# Engineering an antibody Fv against XkdR

The target was the bacterial phage-like element PBSX protein XkdR: MRLSEAIKHLAVGAVDAESPVELLPAEVVSVSPVEIKLKENSKLIIPEDAIIIPKRMQSGGDDALEPGDRLMTAALTGGQSFFILDKV

The starting binder was an antibody Fv with heavy and light variable domains: VH: QVQLVESGGGVVRPGRSLRLSCAASGFTFSSSAMNWVRQAPGKGLEWVAYITHNGALKYYRDSVKGRFTISRDDSKNTLYLQMNSLRTEDTAVYYCARASAVRIGRNIYVPIMDVWGLGTTVTVSS VL: DIVMTQSPLSLSVTPGEPASISCRSSQSLVDYNGQNLLDWYLQKPGHSPQLLIYLASNRASGVPDRFSGSGSGTEYTLKISRVEAEDVGVYYCMQTLSDPLTFGQGTKLEIK

Folding the sequences together gives this model.
């Protein structure tokens, strides 16, 4: 699924739930455990238990995360989970 | 108990360098992000630099980028600010401050500067 | 950069009377989760700054309940219900939404 199609799908869900999807750029702070820092909220560190990491980016994956990696994330329904969309 | 103590300030001419140190005690230094904040004589507070708990990410105000380097040595519980090419406008008291993330709710963290040092004075003059 | 503007810049208060300090930001300080990313600090004469209020309205540990914060979006207020002599100093608001972190100019509180 292309990023544009994923955005459209998430936007429809947010309207129905009144929980708008936020696309939030981030940077990887650490990988053991995984932590990310939101660029638009520069002091907010998101812990691993709130991050949904694609298998390819997990430890041992073909595109494993490294500190300093730049990411685009989606804040999911309820604002309590962050899905890593891709490195940017 | 929780304490930050800066040192390394002094009087220098423009173009020279200084290295500031911030000694931390009473908490797990390696778990905390750190800031440098400065205050010019008779002026307000100005954020200078930030370093993540593991040193992976470093951020600077535009006016010091390329001249200042924030770093940390967790084995010594010490934060550093290397200040090169000093200018008269860098004259200030320099504070280090702990950037703690306080969890509120499930995934909401509040970044706070909850512990500040006493400050060290840097004077850059001819 | 987000510009933080405080008013008044100086305030002289009779002990026991209330005080109010406002802070305005050049853009909304509301994050993705609806939180107002605005902190208040007090710097007493001859001392380093100390945190008073975080997330616009939460008192830091050890801060007396006569201090309260309110506001949202671009306008925020710090109130002291009854000013005491120990409240003398300079009050700063600071935004934590985006780099660079920025402070207001400060509000000097004095006792009449």
């Amino acid at each position: 699924m292309r990023l544009s199609e994923a955005i459209k799908h998430l936007a429809v869900g947010a309207v129905d739930a009144e929980s708008p999807v936020e696309l939030l750029p981030a940077e990887v702070v650490s990988v053991s455990p995984v932590e990310i820092k939101l660029k638009e909220n520069s002091k907010l560190i998101i812990p691993e238990d709130a991050i949904i990491i694609p298998k390819r980016m997990q430890s041992g994956g073909d595109d494993a995360l490294e500190p300093g990696d730049r990411l685009m994330t989606a804040a999911l329904t309820g604002g309590q989970s962050f899905f890593i969309l891709d490195k940017v | 108990q929780v304490q930050l103590v800066e040192s390394g300030g002094g009087v220098v001419r423009p173009g020279r360098s200084l290295r500031l140190s911030c000694a931390a005690s009473g908490f797990t230094f390696s778990s905390s992000a750190m800031n440098w904040v400065r205050q010019a004589p008779g002026k307000g507070l100005e954020w200078v630099a930030y370093i993540t708990h593991n040193g992976a990410l470093k951020y600077y105000r535009d006016s010091v980028k390329g001249r200042f380097t924030i770093s940390r040595d967790d084995s010594k519980n010490t934060l550093y600010l290397q200040m090169n090419s000093l200018r008269t406008e860098d004259t200030a008291v320099y504070y280090c401050a702990r950037a703690s993330a306080v969890r509120i709710g499930r995934n909401i963290y509040v970044p706070i500067m909850d512990v500040w040092g006493l400050g060290t004075t840097v004077t850059v003059s001819s | 950069d987000i510009v933080m503007t405080q008013s008044p810049l100086s305030l002289s208060v009779t002990p026991g009377e209330p005080a109010s300090i406002s802070c305005r930001s050049s853009q909304s300080l509301v994050d993705y989760n609806g939180q107002n990313l605005l902190d208040w600090y007090l710097q007493k004469p001859g001392h380093s700054p100390q945190l008073l209020i975080y997330l616009a309205s939460n008192r830091a540990s050890g801060v007396p309940d006569r201090f309260s914060g309110s506001g949202s979006g671009t306008e925020y207020t710090l109130k002291i219900s009854r000013v005491e002599a120990e409240d003398v100093g300079v009050y700063y608001c600071m935004q934590t939404l985006s780099d660079p972190l920025t402070f207001g100019q400060g509000t000097k509180l004095e006792i009449k």

The site centred on a target loop, Glu40 to Lys43, and the adjoining strands. Heavy Asn35, heavy Pro111 and light Leu101 surrounded target Lys43. CDR-H2 lay against target Glu27, Val29, Glu35 and Lys37, while light Tyr32 occupied a hydrophobic patch including target Leu24, Leu38, Leu44 and Phe82.

Binder residues are labelled heavy or light, and all others belong to the target. Numbering runs sequentially along each chain rather than following an antibody scheme. All structures and outcomes were computed, and none was checked by experiment.

## 1. Heavy position 107

Valine in place of heavy Asn107 raised predicted affinity above that of the starting design. In CDR-H3, the asparagine had only grazed target Asp49, Ala50 and Gln80, whereas valine rested against Leu44, probably a better match of nonpolar surfaces. Heavy Arg106 also gained contacts with Asp49 and Ala50, and heavy Tyr59 a hydrogen bond to Lys37. This design became the current lead.

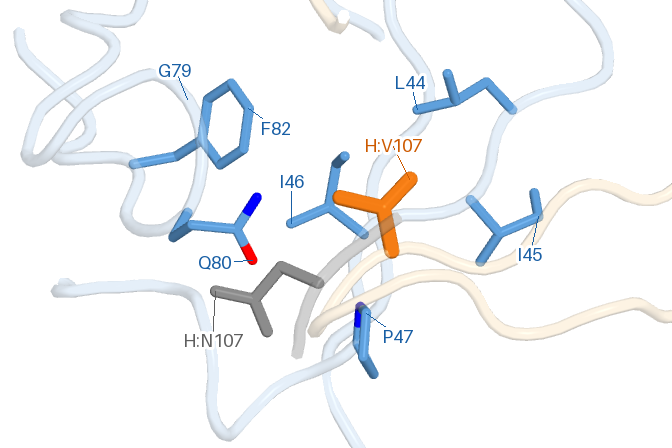
Valine (orange) in place of heavy Asn107 (gray), with target residues including Leu44, Gln80 and Phe82 in blue. Dashes in these pictures mark polar contacts in a single prediction; some don't hold up in repeat predictions, and the text doesn't count them.

## 2. Heavy positions 50 and 108, light position 37

Glutamine in place of heavy Tyr50, aspartate in place of heavy Ile108 and serine in place of light Leu37 left predicted affinity about level with the current lead. The tyrosine's packing against target Lys43 disappeared, as did the isoleucine's hold on Ile45 and Pro47 and the leucine's faint contact with Asn41. Heavy Arg106 gained a hydrogen bond to the Gln80 backbone, but the contacts did not fully explain this tolerance. The mutations were not kept.

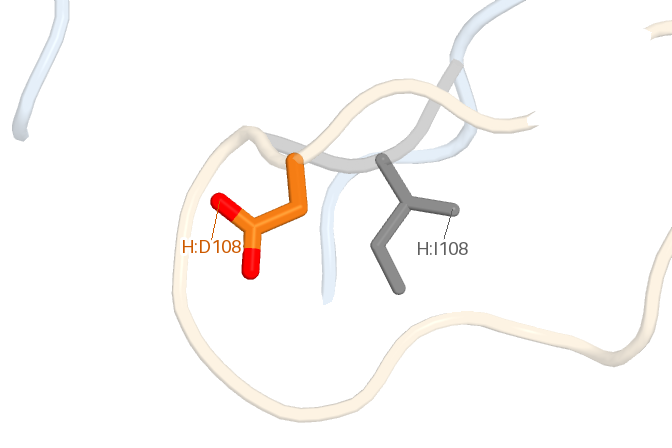
Aspartate in place of heavy Ile108, with the old binder overlaid on the new pose and no target residue near enough to draw.

## 3. Heavy position 106

Predicted affinity was lower with glycine in place of heavy Arg106. This CDR-H3 arginine had hydrogen-bonded to target Gln80, Ser81 and the Asp49 backbone while lying against Ala50. Glycine, lacking a side chain, found no lasting contact in exchange, which probably explained the decline. The current lead stood.

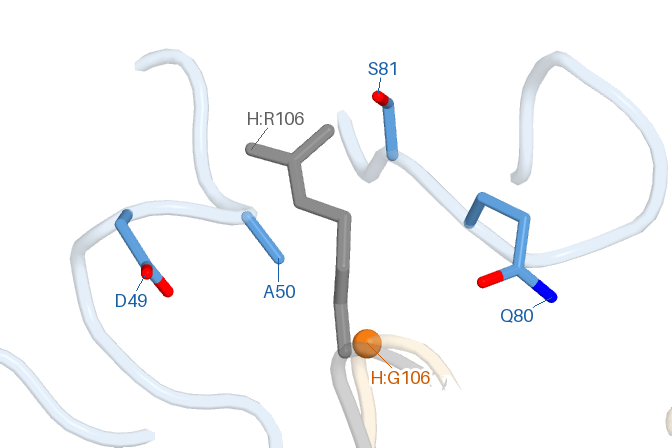
Glycine in place of heavy Arg106, with target Asp49, Ala50, Gln80 and Ser81.

## 4. Heavy position 111

Glycine in place of heavy Pro111 gave higher predicted affinity. Contacts did not account for this: the proline had pressed against target Lys43, glycine only brushed it, and packing against Ile45 and Leu24 was lost elsewhere. Removing proline's rigid ring may have let CDR-H3 settle more comfortably. This design, retaining heavy Val107, became the current lead.

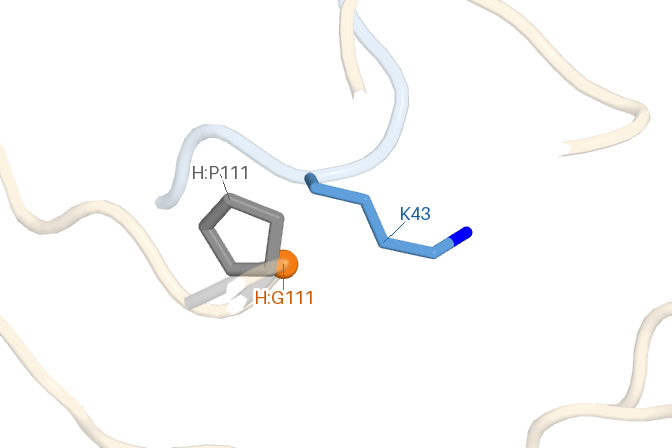
Glycine in place of heavy Pro111, beside target Lys43.

## 5. Heavy position 52

With alanine in place of heavy Thr52, predicted affinity fell. The CDR-H2 threonine had sat against target Val29, which the shorter alanine scarcely reached. The position apparently benefited from enough bulk to meet a nonpolar partner, and the mutation was dropped.

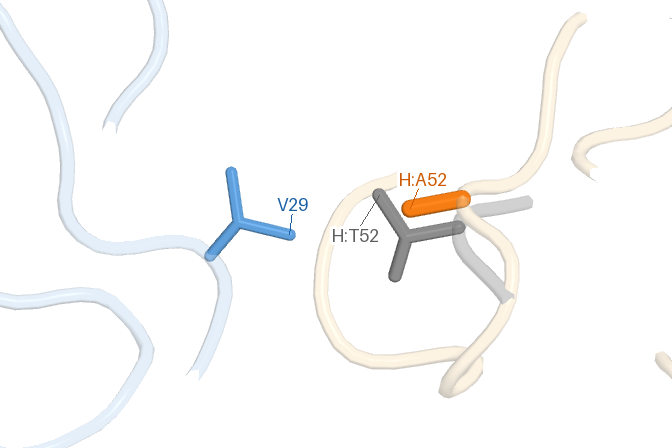
Alanine in place of heavy Thr52, beside target Val29.

## 6. Heavy position 106

Glycine in place of heavy Arg106, now alongside heavy Gly111, lowered predicted affinity. The arginine's hydrogen bonds gave way to glancing contacts with target Ile46, Pro47, Ala50 and Gln80. Gains elsewhere, including a salt bridge from heavy Arg103 to Asp49, seemingly fell short of compensating. The current lead was unchanged.

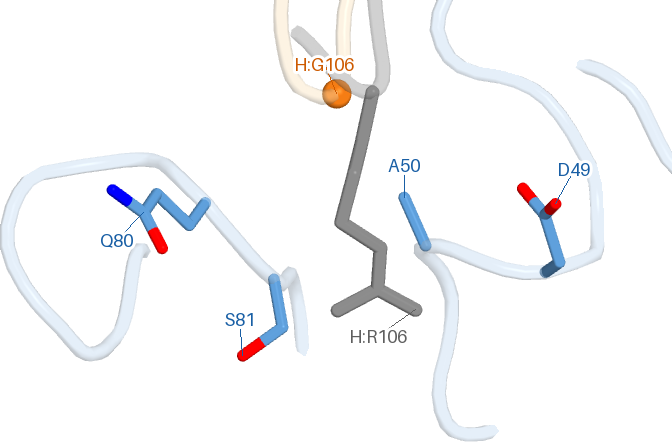
Glycine in place of heavy Arg106, shown with target Asp49, Ala50, Gln80 and Ser81.

## 7. Heavy positions 50 and 54, light position 99

This design put glutamine in place of heavy Tyr50, aspartate in place of heavy Asn54 and threonine in place of light Asp99, and its predicted affinity was far lower. Previously, the tyrosine had leaned on target Lys43, the asparagine had bonded to the Val29 backbone, and light Asp99 had held Ser42 by a hydrogen bond and Lys43 by a salt bridge. The new complex could not be modelled reliably, so its contacts were unknown and no single mutation could be blamed. All were discarded.

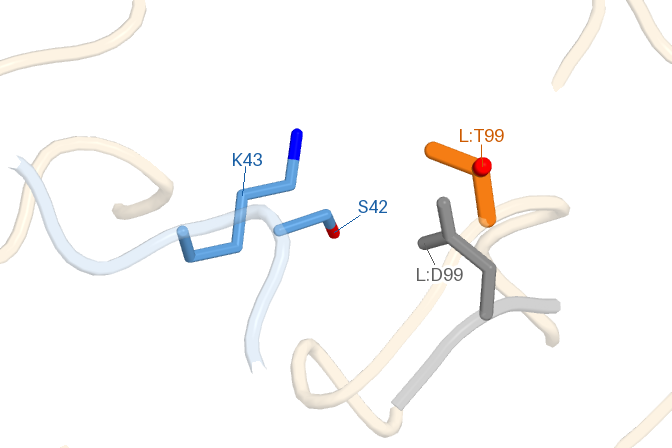
Threonine in place of light Asp99, with target Ser42 and Lys43.

## 8. Heavy position 108

Threonine in place of heavy Ile108 reduced predicted affinity and was not kept. The backbone hydrogen bond between this CDR-H3 position and target Ile45 survived, but the smaller, more polar side chain no longer covered Pro47. That loss may have mattered, although aspartate had been tolerated here among the other mutations of design 2.

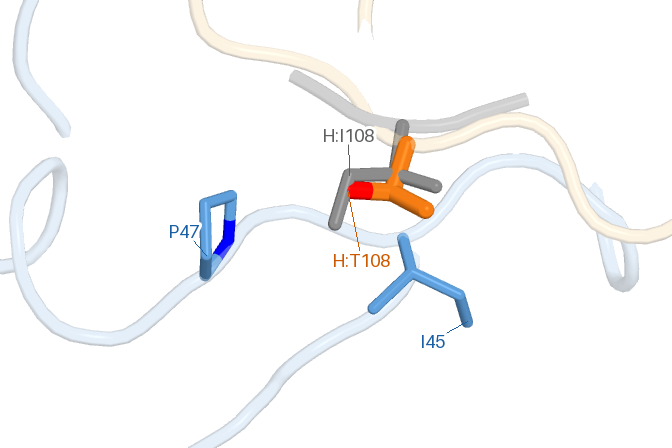
Threonine in place of heavy Ile108, with target Ile45 and Pro47.

## 9. Heavy position 103

Predicted affinity hardly moved with tyrosine in place of heavy Arg103. The CDR-H3 arginine had only skimmed target Pro47, and tyrosine made no persistent contact, suggesting that little was at stake in this pose. Packing against Ile45 and Leu24 returned elsewhere, but the current lead stayed.

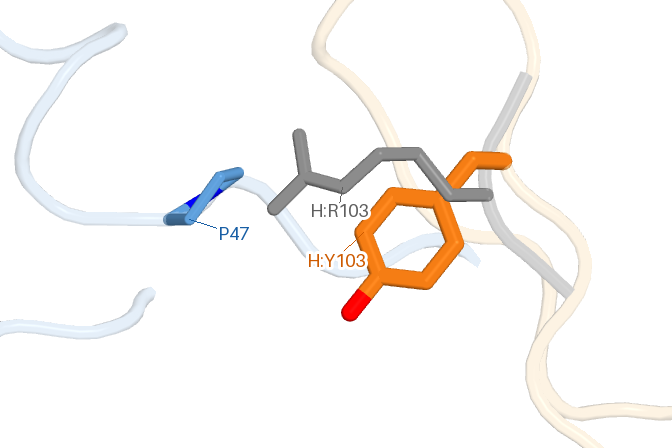
Tyrosine in place of heavy Arg103, near target Pro47.

## 10. Heavy positions 104 and 111, light position 99

Together, serine in place of heavy Ile104, glutamate in place of heavy Gly111 and tryptophan in place of light Asp99 lowered predicted affinity. Heavy position 104 remained peripheral. The glutamate gained a salt bridge to target Lys37, a backbone bond with Lys43 and contact with Ile45. Tryptophan lay against Ser42 but lost the aspartate's hydrogen bond and salt bridge, and some CDR-H2 packing also disappeared. These losses may have outweighed the gains, and the design was set aside.

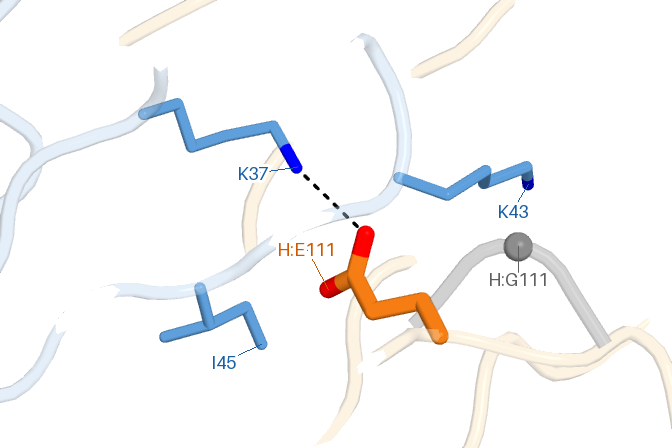
Glutamate in place of heavy Gly111, with target Lys37, Lys43 and Ile45.

## 11. Light position 98

Arginine in place of light Ser98 made no appreciable difference to predicted affinity. The CDR-L3 serine had lain at the fringe of target Glu40 and Ser42, whereas arginine formed a salt bridge with Glu40. The cost of ordering and desolvating a long, charged side chain may have cancelled the attraction. It was not carried forward.

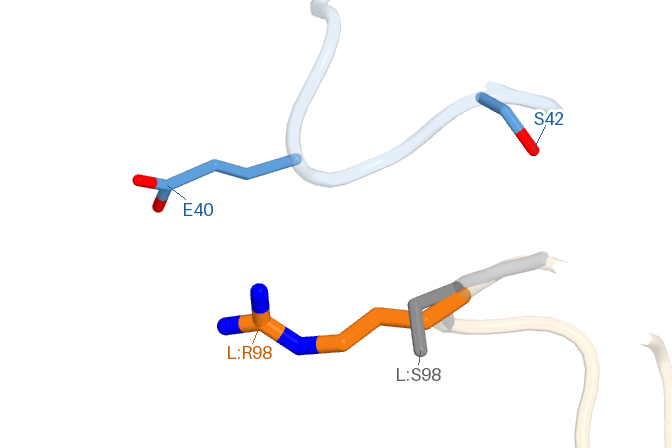
Arginine in place of light Ser98, with target Glu40 and Ser42.

## 12. Heavy position 53

The design with methionine in place of heavy His53 had lower predicted affinity. Histidine had hydrogen-bonded from CDR-H2 to target Glu35; methionine's side chain cannot donate such a bond and found no stable partner. This was the likely cause, despite a new salt bridge between heavy Arg103 and Asp49. Histidine was retained.

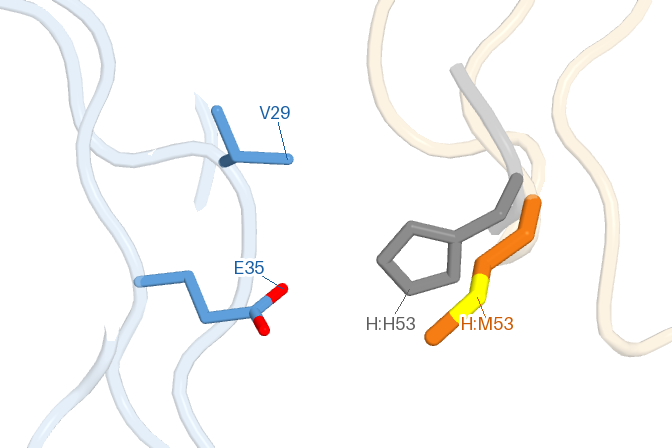
Methionine in place of heavy His53, with target Val29 and Glu35.

## 13. Heavy positions 54 and 110, light position 31

Aspartate in place of heavy Asn54, asparagine in place of heavy Val110 and asparagine in place of light Asp31 brought predicted affinity down. Heavy Asp54, lacking the amide donor, lost the bond to the target Val29 backbone. Heavy Asn110 kept its backbone bond with Lys43 but gave up valine's packing against Lys43 and Ile45. Light Asn31 gained closer contact with Leu44, while light Asp99 lost its salt bridge. Any of these losses could have contributed, and the current lead remained.

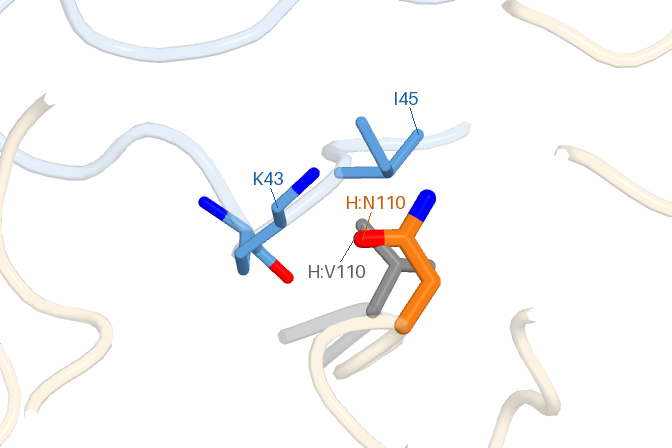
Asparagine in place of heavy Val110, with target Lys43 and Ile45.

## 14. Heavy positions 59 and 110, light position 98

With glutamine in place of heavy Tyr59, phenylalanine in place of heavy Val110 and leucine in place of light Ser98, predicted affinity was lower. Phenylalanine preserved valine's contacts and added target Leu44, and leucine settled against Glu40. However, glutamine lost the tyrosine's hydrogen bond to Glu27 and most of its contact with Lys37, and light Asp99 lost its salt bridge to Lys43. The extra packing apparently could not compensate, and the design was dropped.

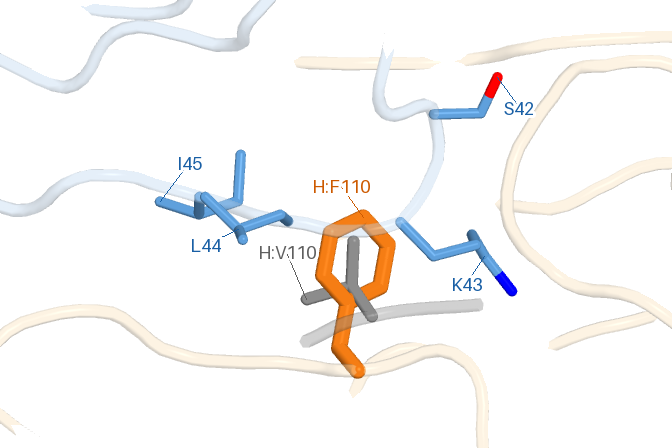
Phenylalanine in place of heavy Val110, with target Ser42, Lys43, Leu44 and Ile45.

## 15. Heavy position 50, light positions 96 and 98

Glutamate in place of heavy Tyr50, serine in place of light Thr96 and glutamine in place of light Ser98 left predicted affinity essentially unchanged. A salt bridge to target Lys43 replaced the aromatic packing, perhaps an even trade, since lysine offers both a charged tip and a hydrocarbon stem. Both mutated CDR-L3 positions stayed marginal to the interface. None of the mutations was adopted.

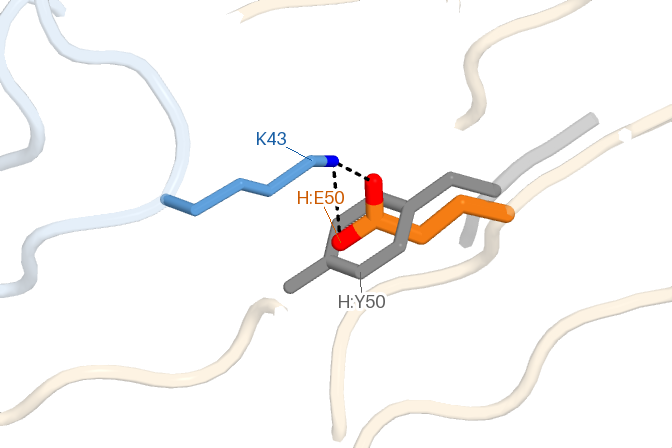
Glutamate in place of heavy Tyr50, beside target Lys43.

## 16. Heavy positions 57 and 108, light position 32

A design with tyrosine in place of heavy Leu57, valine in place of heavy Ile108 and arginine in place of light Tyr32 roughly matched the current lead in predicted affinity. Heavy Tyr57 kept contact with target Glu27 and Val29, reached Lys37 and bonded to the backbones of Val28 and Gly68. Valine preserved the isoleucine's contacts. Light Arg32 traded packing against Leu38, Leu44 and Phe82 for salt bridges to Glu22 and Glu40 and contact with Leu24 and Gly79. Gains and losses may have balanced, and the current lead stood.

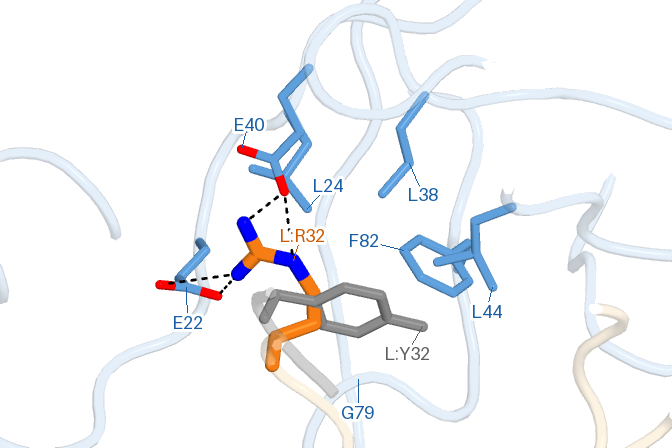
Arginine in place of light Tyr32, with target residues including Glu22, Leu38, Glu40, Leu44 and Phe82.

## 17. Heavy positions 52 and 106, light position 101

Leucine in place of heavy Thr52, glycine in place of heavy Arg106 and serine in place of light Leu101 produced higher predicted affinity. Heavy Leu52 reached target Ile45 instead of Val29, which heavy Ala56 now covered. Light Ser101 replaced packing against Lys43 with a hydrogen bond. Heavy Gly106 gave up the arginine's contacts but, unlike in designs 3 and 6, paired its backbone with that of Gly79.

Elsewhere, heavy Asn54 switched its hydrogen bond from Val29 to Glu35, heavy Arg103 formed a salt bridge with Asp49, and CDR-H2 contacts with Glu27 were lost. The benefit probably depended on the combination, since the glycine alone had been unfavorable. All three mutations were kept.

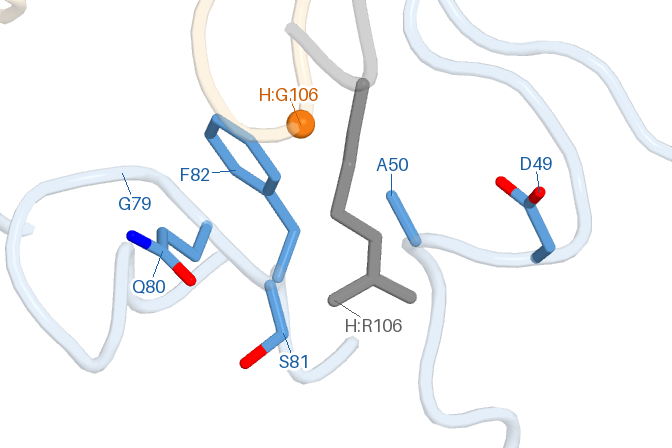
Glycine in place of heavy Arg106, with target residues including Asp49, Gly79, Gln80 and Ser81.

## What XkdR asks of a binder

Design 17 was the best overall, with a confidently modelled interface and far higher predicted affinity than the start. It carried heavy Leu52, heavy Gly106, heavy Val107, heavy Gly111 and light Ser101.

Its sequence was: VH: QVQLVESGGGVVRPGRSLRLSCAASGFTFSSSAMNWVRQAPGKGLEWVAYILHNGALKYYRDSVKGRFTISRDDSKNTLYLQMNSLRTEDTAVYYCARASAVRIGGVIYVGIMDVWGLGTTVTVSS VL: DIVMTQSPLSLSVTPGEPASISCRSSQSLVDYNGQNLLDWYLQKPGHSPQLLIYLASNRASGVPDRFSGSGSGTEYTLKISRVEAEDVGVYYCMQTLSDPSTFGQGTKLEIK

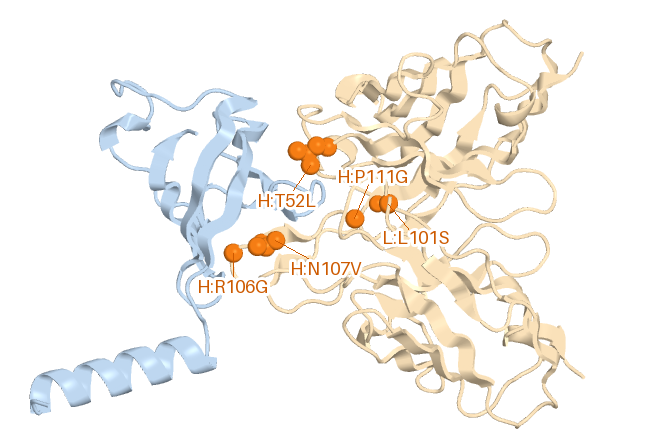
The whole final complex, with the target pale blue, the binder pale orange and side chains that differ from the start as orange spheres.

The predictions favored a CDR-H3 that paired its backbone with target Lys43, Ile45 and Gly79 and laid nonpolar side chains beside those bonds: heavy Val107 on Leu44 and Phe82, heavy Ile108 on Pro47, and heavy Val110 on Lys43 and Ile45. Glycine was preferred to proline at heavy position 111. Around target Lys43, the favored arrangement combined acidic light Asp99, the hydroxyl of light Ser101 and the ring of heavy Tyr50. Heavy His53 and heavy Asn54 supplied hydrogen-bond donors for Glu35, while heavy Leu52, heavy Leu57 and light Tyr32 covered hydrophobic surface.

The predictions discouraged shrinking heavy position 52, removing the donor at heavy position 53, threonine at heavy position 108, and glycine at heavy position 106 on its own. Every design that lost the light Asp99 salt bridge also fared worse, though each carried several mutations. New salt bridges elsewhere were no assurance of higher predicted affinity.